Biochemist: The target is the molybdopterin synthase sulfur carrier subunit from Alphaproteobacteria, with this sequence: MTRLLYFGKLADIAGGRMREIPAPDHVETISDLIAHIGEADAVLAAALADETVRYAVNEEIVSREAAISNTDEVAFLPPVSGG

The starting minibinder is: SMEEYLRAIDRALMALAPYIDDAEVLAYDRQLRNLAVIIRYWMSQGVEEEEAADFLNEALEFIEEAKRAVERARRRR

In silico complex, binder last:
């Protein structure tokens, strides 16, 4: 299970601060993960893909091209303003 | 200063540590550690406290919630 953490406005859109989801084998990057989330929730995926959003994998800021695994913790961090 | 918020988070994490086997406490631990990550990132980008004020106020409220979770976990022991 991949652990997903949502903060601020993103948590409001996601309906919670934390989720655990199974990630299919084809989900190899954060970009893939966002697209996978969008299969069920296009509004959330669009919000997560906004260029002002930052990503962390296991407490390290990364780009959306960063590799992830099914045991990782992915945080979607909102922009500094506009909370 | 944003460093004061990081110190407040560090203090909260220390308070959580004895109770980390409690599921609610673990959830707060994960959230607080990632709040520290984004705050450090903004500091590295030159973001001033005033620019992040709304987020930092929400972080303080979350820190207080984490302290209450510690009290609940302590009573459960």
């Amino acid at each position: 299970m991949t652990r997903l953490l949502y903060f601020g406005k993103l948590a409001d859109i996601a309906g919670g601060r934390m989720r655990e989801i199974p990630a299919p084998d084809h989900v190899e990057t954060i970009s893939d993960l966002i697209a996978h989330i969008g299969e069920a929730d296009a509004v959330l995926a669009a919000a997560l893909a906004d260029e002002t959003v930052r990503y962390a994998v296991n407490e390290e800021i990364v780009s959306r091209e960063a590799a992830i695994s099914n045991t990782d913790e992915v945080a979607f961090l909102p922009p500094v303003s506009g909370g | 200063s944003m460093e004061e918020y990081l110190r407040a988070i560090d203090r909260a994490l220390m308070a959580l540590a004895p109770y980390i086997d409690d599921a609610e406490v673990l959830a707060y631990d994960r959230q607080l550690r990632n709040l520290a990550v984004i705050i450090r990132y903004w500091m590295s980008q030159g973001v001033e406290e005033e620019e992040a004020a709304d987020f930092l106020n929400e972080a303080l409220e979350f820190i207080e919630e984490a302290k209450r979770a510690v009290e609940r976990a302590r009573r459960r022991r």

Every structure and binding outcome we discuss comes from computation rather than experiment.

Does changing the binder's phenylalanine 55 to arginine improve or worsen binding?

Structural biologist: It improves predicted binding greatly. From helix 3, phenylalanine rests only on the target's Pro78. Arginine keeps that contact, reaches target Val80 and Ser81, and hydrogen bonds to the backbone of Pro79 and Gly82. Its length and polar tip probably suit this tail of the target. The variant becomes the parent, the best design so far and the base for the next step.

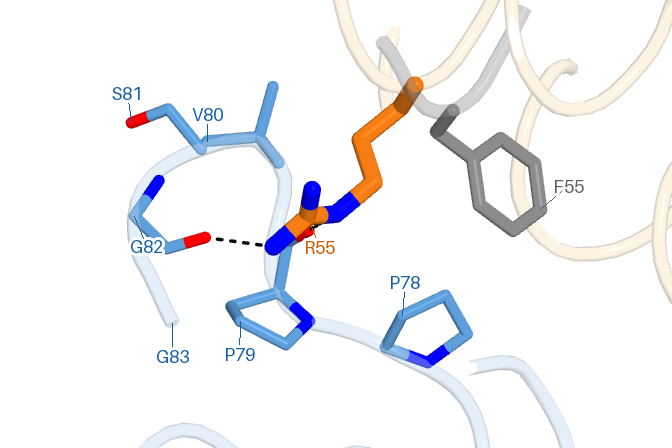
Phenylalanine 55 to arginine, with the old side chain gray, the new one orange and target Pro78 through Gly83 blue. These views use one predicted model apiece and draw its polar contacts as dashes; the description keeps to bonds found in a majority of the models.

Biochemist: I need a binder at least as good as the parent. Does arginine 33 to tyrosine, with arginine 55 to methionine, clear that bar?

Structural biologist: No, it is predicted to fall far short. Binder Met55 keeps only target Pro78 and loses the backbone hydrogen bonds. On helix 2, Tyr33 still lies against target Glu59, but without a complementary positive charge. Either loss could matter.

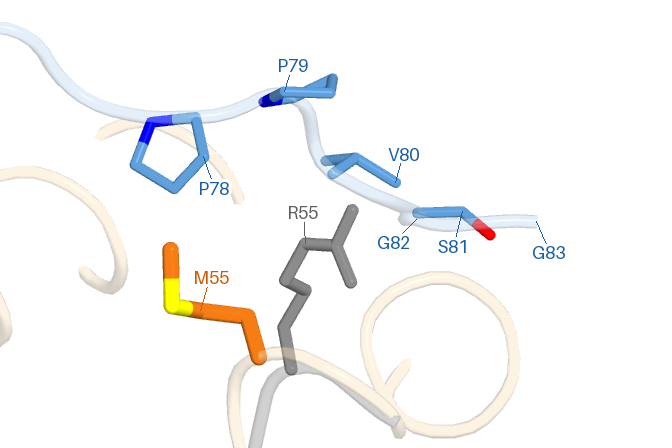
Arginine 55 to methionine, beside target Pro78 through Gly83.

Biochemist: Is alanine 27 to tyrosine, with arginine 30 to histidine, favourable or unfavourable?

Structural biologist: Strongly unfavourable, by prediction. Both sit on the binder's helix 2. Tyr27 touches target Met18, as alanine does. His30 hydrogen bonds to target Arg3 and Glu73 but gives up arginine's salt bridges to Glu59 and Glu73, and binder Gln31 loses its bonds to the target backbone. A shorter, mostly neutral side chain may serve that acidic pair poorly, though the tyrosine could also contribute.

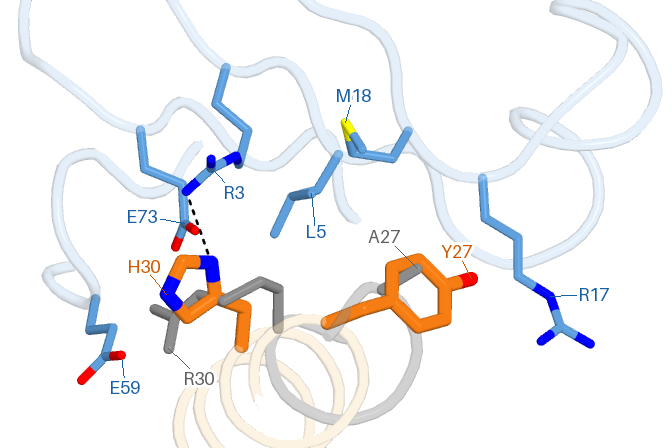
Arginine 30 to histidine and alanine 27 to tyrosine, with target Arg3, Met18, Glu59 and Glu73.

Biochemist: How do tryptophan 42 to leucine and arginine 55 to leucine alter the interaction?

Structural biologist: The modelled interaction is greatly diminished. Trp42, on the binder's helix 2, covers target Pro79 and Val80, whereas leucine reaches only Val80. Binder Leu55 makes no lasting contact. Both changes seem to loosen the hold on the target's tail, despite a new hydrogen bond from binder Glu58 to the backbone of target Gly8.

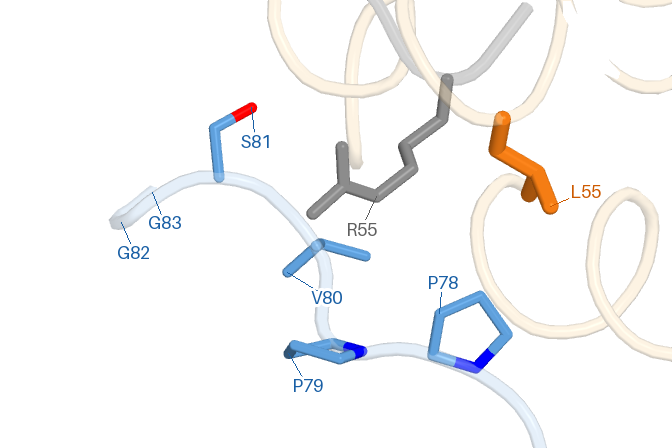
Arginine 55 to leucine, beside target Pro78 through Gly83.

Biochemist: With methionine 14 to arginine and phenylalanine 62 to valine, does the variant bind more tightly than the parent?

Structural biologist: Yes, it is predicted to bind more tightly, and both changes carry forward. The contacts don't explain why. Position 14, on helix 1, has no stable contact with the target either way. On helix 3, valine gives up phenylalanine's contact with target Arg17, and some contacts elsewhere disappear too.

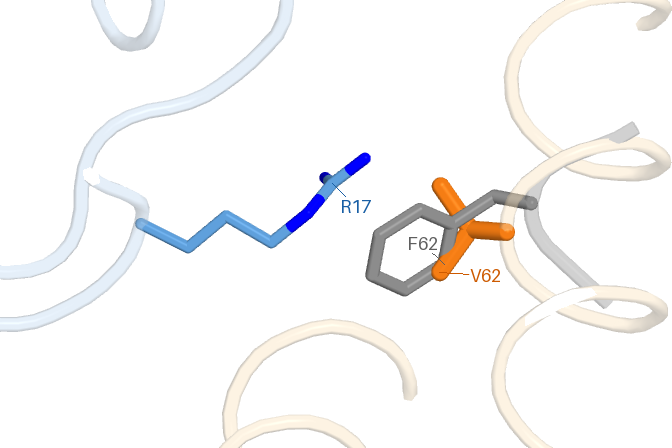
Phenylalanine 62 to valine, near target Arg17.

Biochemist: Does it bind better with isoleucine 38 to valine and alanine 52 to isoleucine?

Structural biologist: No, the prediction is much worse. Ile38, on helix 2, meets Arg54 and Leu77 in the target's strands, and the shorter valine keeps only Leu77. On helix 3, Ile52 presses on target Val80, which alanine only grazes, while binder Val47 and Arg55 lose contact with it. Lost reach at 38 or crowding at 52 could be responsible.

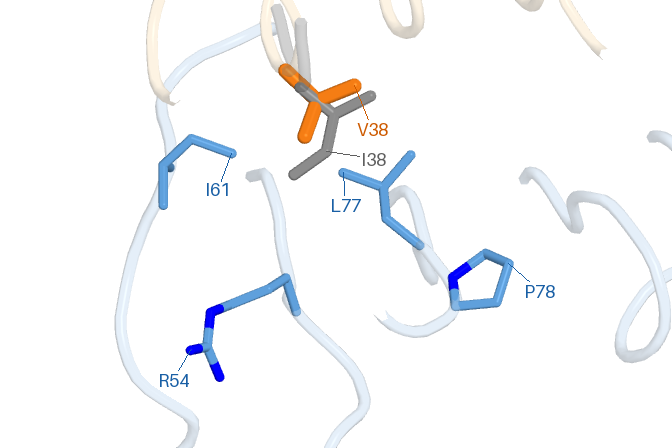
Isoleucine 38 to valine, with target Arg54, Ile61, Leu77 and Pro78.

Biochemist: Does arginine 30 to tyrosine, with tryptophan 42 to phenylalanine, improve or worsen binding?

Structural biologist: It worsens computed binding sharply. Binder Tyr30 lies against target Arg3, Leu5 and Met18 and hydrogen bonds to Arg3, but the salt bridges to Glu59 and Glu73 vanish. Binder Phe42 retains target Val80. That points toward the lost charge at 30, although this step doesn't isolate it.

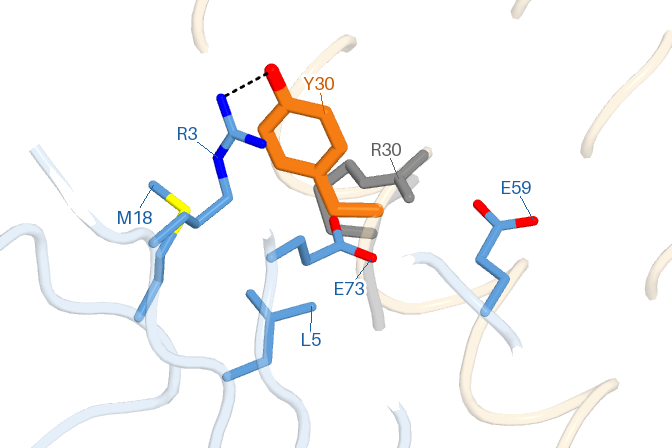
Arginine 30 to tyrosine, with target Arg3, Leu5, Met18, Glu59 and Glu73.

Biochemist: Is glutamine 31 to isoleucine, with arginine 55 to isoleucine, at least as good as the parent?

Structural biologist: Yes, it surpasses it in the prediction and becomes the new parent. On helix 2, Ile31 gives up glutamine's hydrogen bonds to the backbone of target Tyr6 and Arg17, but stays against Phe7 and Arg17. Binder Ile55 only brushes the target, where arginine rests along Pro78 to Val80. Meanwhile, binder Ile38 trades target Arg54 for Phe7, and binder Asn34 gains target Leu5. Better nonpolar packing around Phe7 may outweigh the losses, but neither change can take the credit alone.

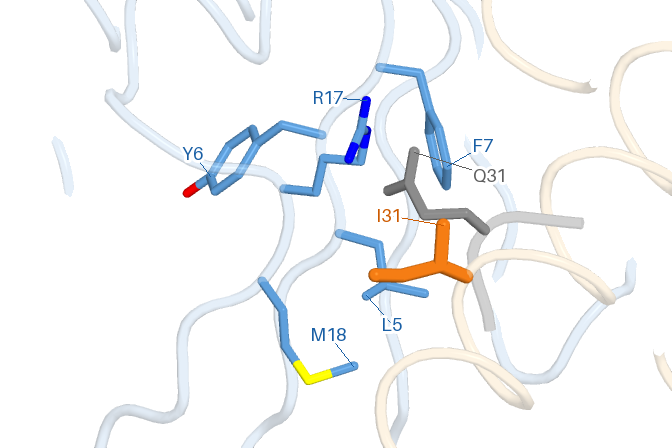
Glutamine 31 to isoleucine, with target Tyr6, Phe7 and Arg17.

Biochemist: Is glutamate 65 to valine favourable or unfavourable?

Structural biologist: Neither; it looks neutral in the model, so the parent stays. Glu65, on helix 3, forms a salt bridge with target Arg17, and valine makes no lasting contact. That bridge seems dispensable, perhaps because binder Glu58 also engages Arg17 and now packs against it.

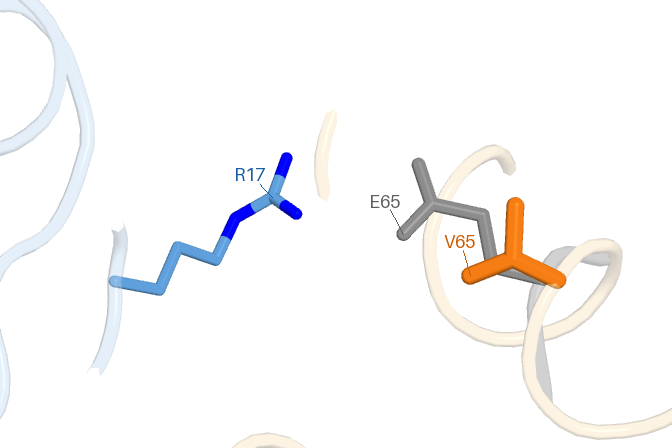
Glutamate 65 to valine, near target Arg17.

Biochemist: How do arginine 30 to leucine and glutamate 58 to histidine alter the interaction?

Structural biologist: The predicted interaction is greatly diminished, and the binder cannot be placed reliably. In the parent, Arg30 pairs with target Glu59 and Glu73, while binder Glu58 pairs with target Arg17 and hydrogen bonds to the Gly8 backbone. Removing both charges plausibly costs an anchor on each of two helices.

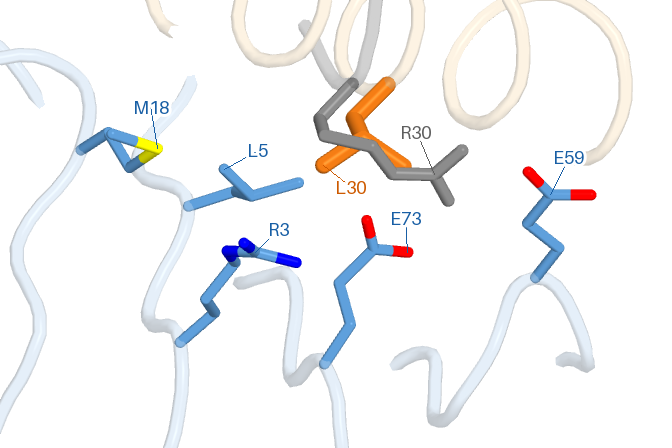
Arginine 30 to leucine, with target Arg3, Glu59 and Glu73.

Biochemist: Do glutamate 51 to glycine and isoleucine 55 to methionine give tighter binding than the parent?

Structural biologist: No, binding is expected to be weaker. Both parent residues only skim the target. Binder Gly51 gains a backbone hydrogen bond with target Gly82, and binder Met55 reaches target Phe7 and Pro78, though binder Trp42 loses target Pro79. The contacts don't readily explain the decline; glycine's flexibility might destabilize helix 3.

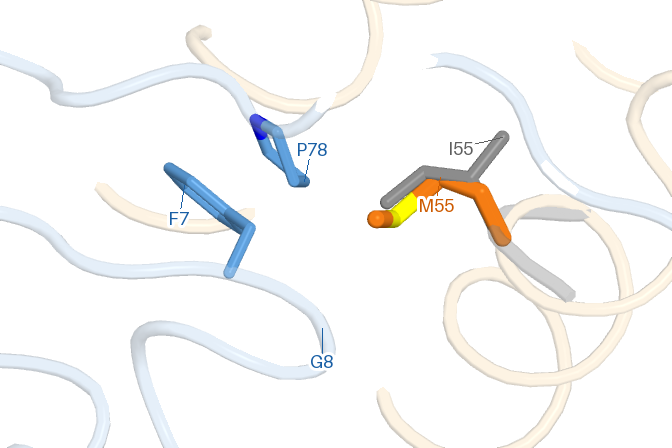
Isoleucine 55 to methionine, with target Phe7, Gly8 and Pro78.

Biochemist: Does it bind better with isoleucine 38 to leucine?

Structural biologist: No, predicted binding is about the same, and the parent stays. Binder Leu38 keeps target Leu77 and swaps Phe7 for Pro78, while binder Ile55 picks up Phe7. This nonpolar patch apparently accepts either shape at the same size.

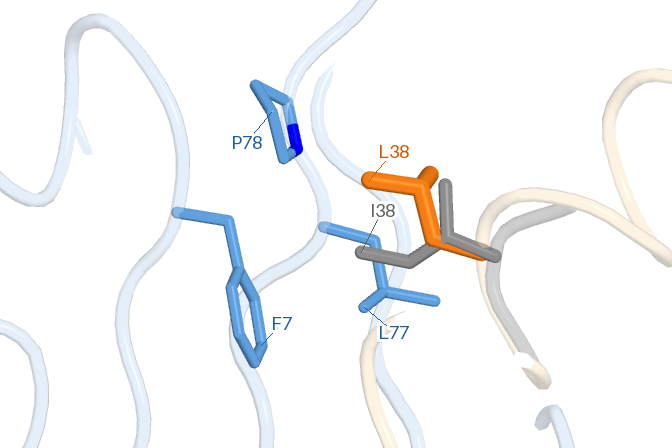
Isoleucine 38 to leucine, with target Phe7, Leu77 and Pro78.

Biochemist: Does tryptophan 42 to leucine, with glutamate 65 to aspartate, improve or worsen binding?

Structural biologist: It worsens predicted binding severely, leaving no trustworthy bound arrangement. The parent's Trp42 covers target Pro79 and Val80, and its Glu65 pairs with target Arg17. Since valine is tolerated at 65, losing the broad ring at 42 is the likelier cause, although aspartate isn't tested alone.

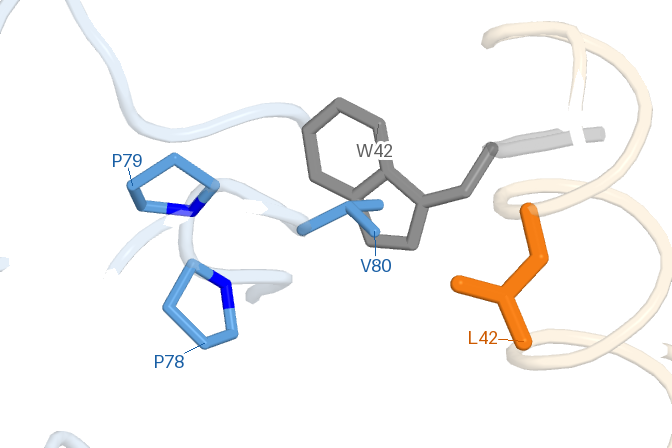
Tryptophan 42 to leucine, with target Pro78, Pro79 and Val80.

Biochemist: Does alanine 23 to proline, with tryptophan 42 to phenylalanine, meet the parent's standard?

Structural biologist: Yes, it roughly matches it in the prediction, without replacing it. Position 23, on helix 2, makes no stable target contact before or after. Binder Phe42 loses target Pro79 but keeps Val80, suggesting that a smaller aromatic ring can suffice.

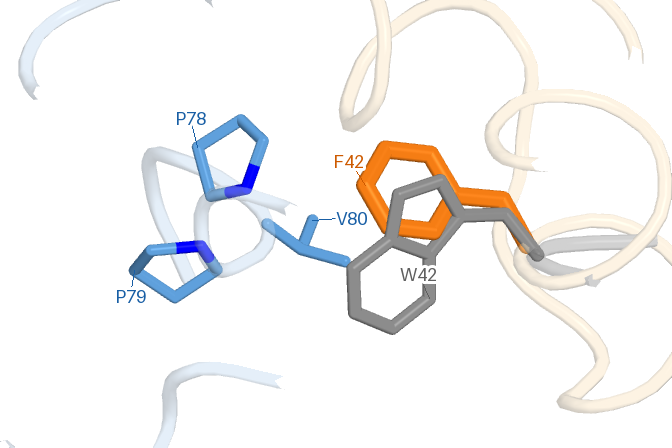
Tryptophan 42 to phenylalanine, with target Pro78, Pro79 and Val80.

Biochemist: Is isoleucine 31 to valine, with glutamate 50 to aspartate, favourable or unfavourable?

Structural biologist: Neither; the computed effect looks neutral, and the parent stays. Binder Val31 keeps target Arg17 but loses Phe7, so that particular contact seems unnecessary. Position 50, on helix 3, has no lasting target contact with either acid.

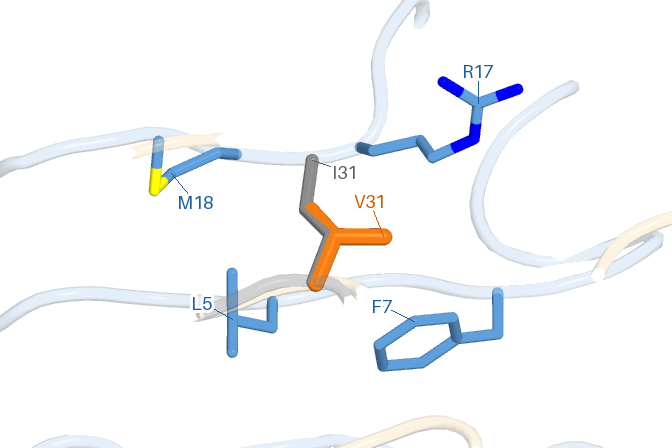
Isoleucine 31 to valine, with target Phe7 and Arg17.

Biochemist: How does arginine 33 to phenylalanine alter the interaction?

Structural biologist: The predicted interaction is greatly diminished, with no dependable placement of the binder. Its Arg33 only grazes target Glu59, so direct contact doesn't explain so large an effect. Longer-range attraction to that acid may matter, or an aromatic ring may fit poorly. Either would agree with the earlier step containing Tyr33.

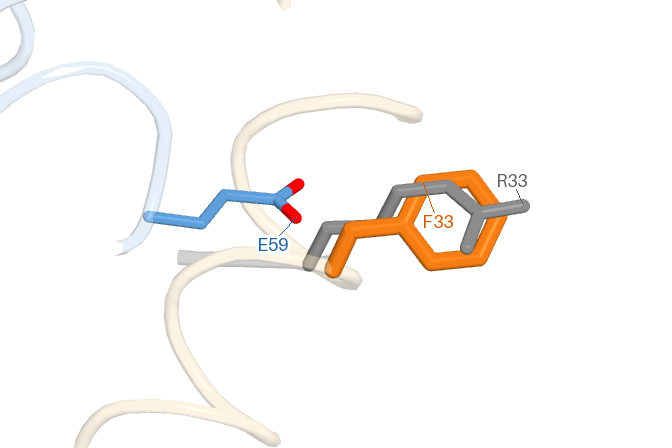
Arginine 33 to phenylalanine, near target Glu59.

Biochemist: Which design is best overall?

Structural biologist: The current parent, with a confidently modelled interface and far better predicted binding than the start. It carries methionine 14 to arginine, glutamine 31 to isoleucine, phenylalanine 55 to isoleucine and phenylalanine 62 to valine: SMEEYLRAIDRALRALAPYIDDAEVLAYDRILRNLAVIIRYWMSQGVEEEEAADILNEALEVIEEAKRAVERARRRR

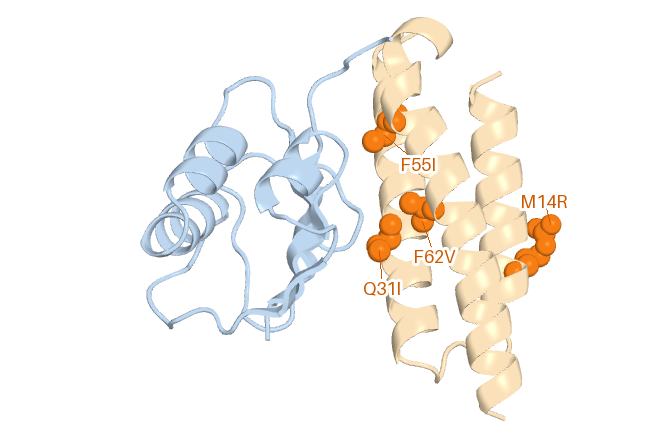
The final complex, with the target pale blue, the binder pale orange and side chains that differ from the start as orange spheres.

Biochemist: What does this target want from a binder?

Structural biologist: The predictions favor an interface carried by the binder's helix 2. They prefer arginine at 30, pairing with target Glu59 and Glu73, and arginine at 33 nearby. Isoleucine or valine suits 31, against target Arg17; isoleucine or leucine suits 38, against target Leu77; and an aromatic ring suits 42, against target Val80. Binder Asn34, Leu35, Val37 and Tyr41 also line the interface, but no step varies them.

On helix 3, binder Glu58, Val62 and Glu65 meet target Arg17 in the best design, though Glu65 appears replaceable. Position 55 depends on context: arginine far outperforms phenylalanine, yet isoleucine serves alongside Ile31.

The predictions argue against an aromatic residue at 33 and, with the caution due to paired changes, against removing the charge at 30 or placing valine at 38, leucine at 42, glycine at 51 or methionine at 55.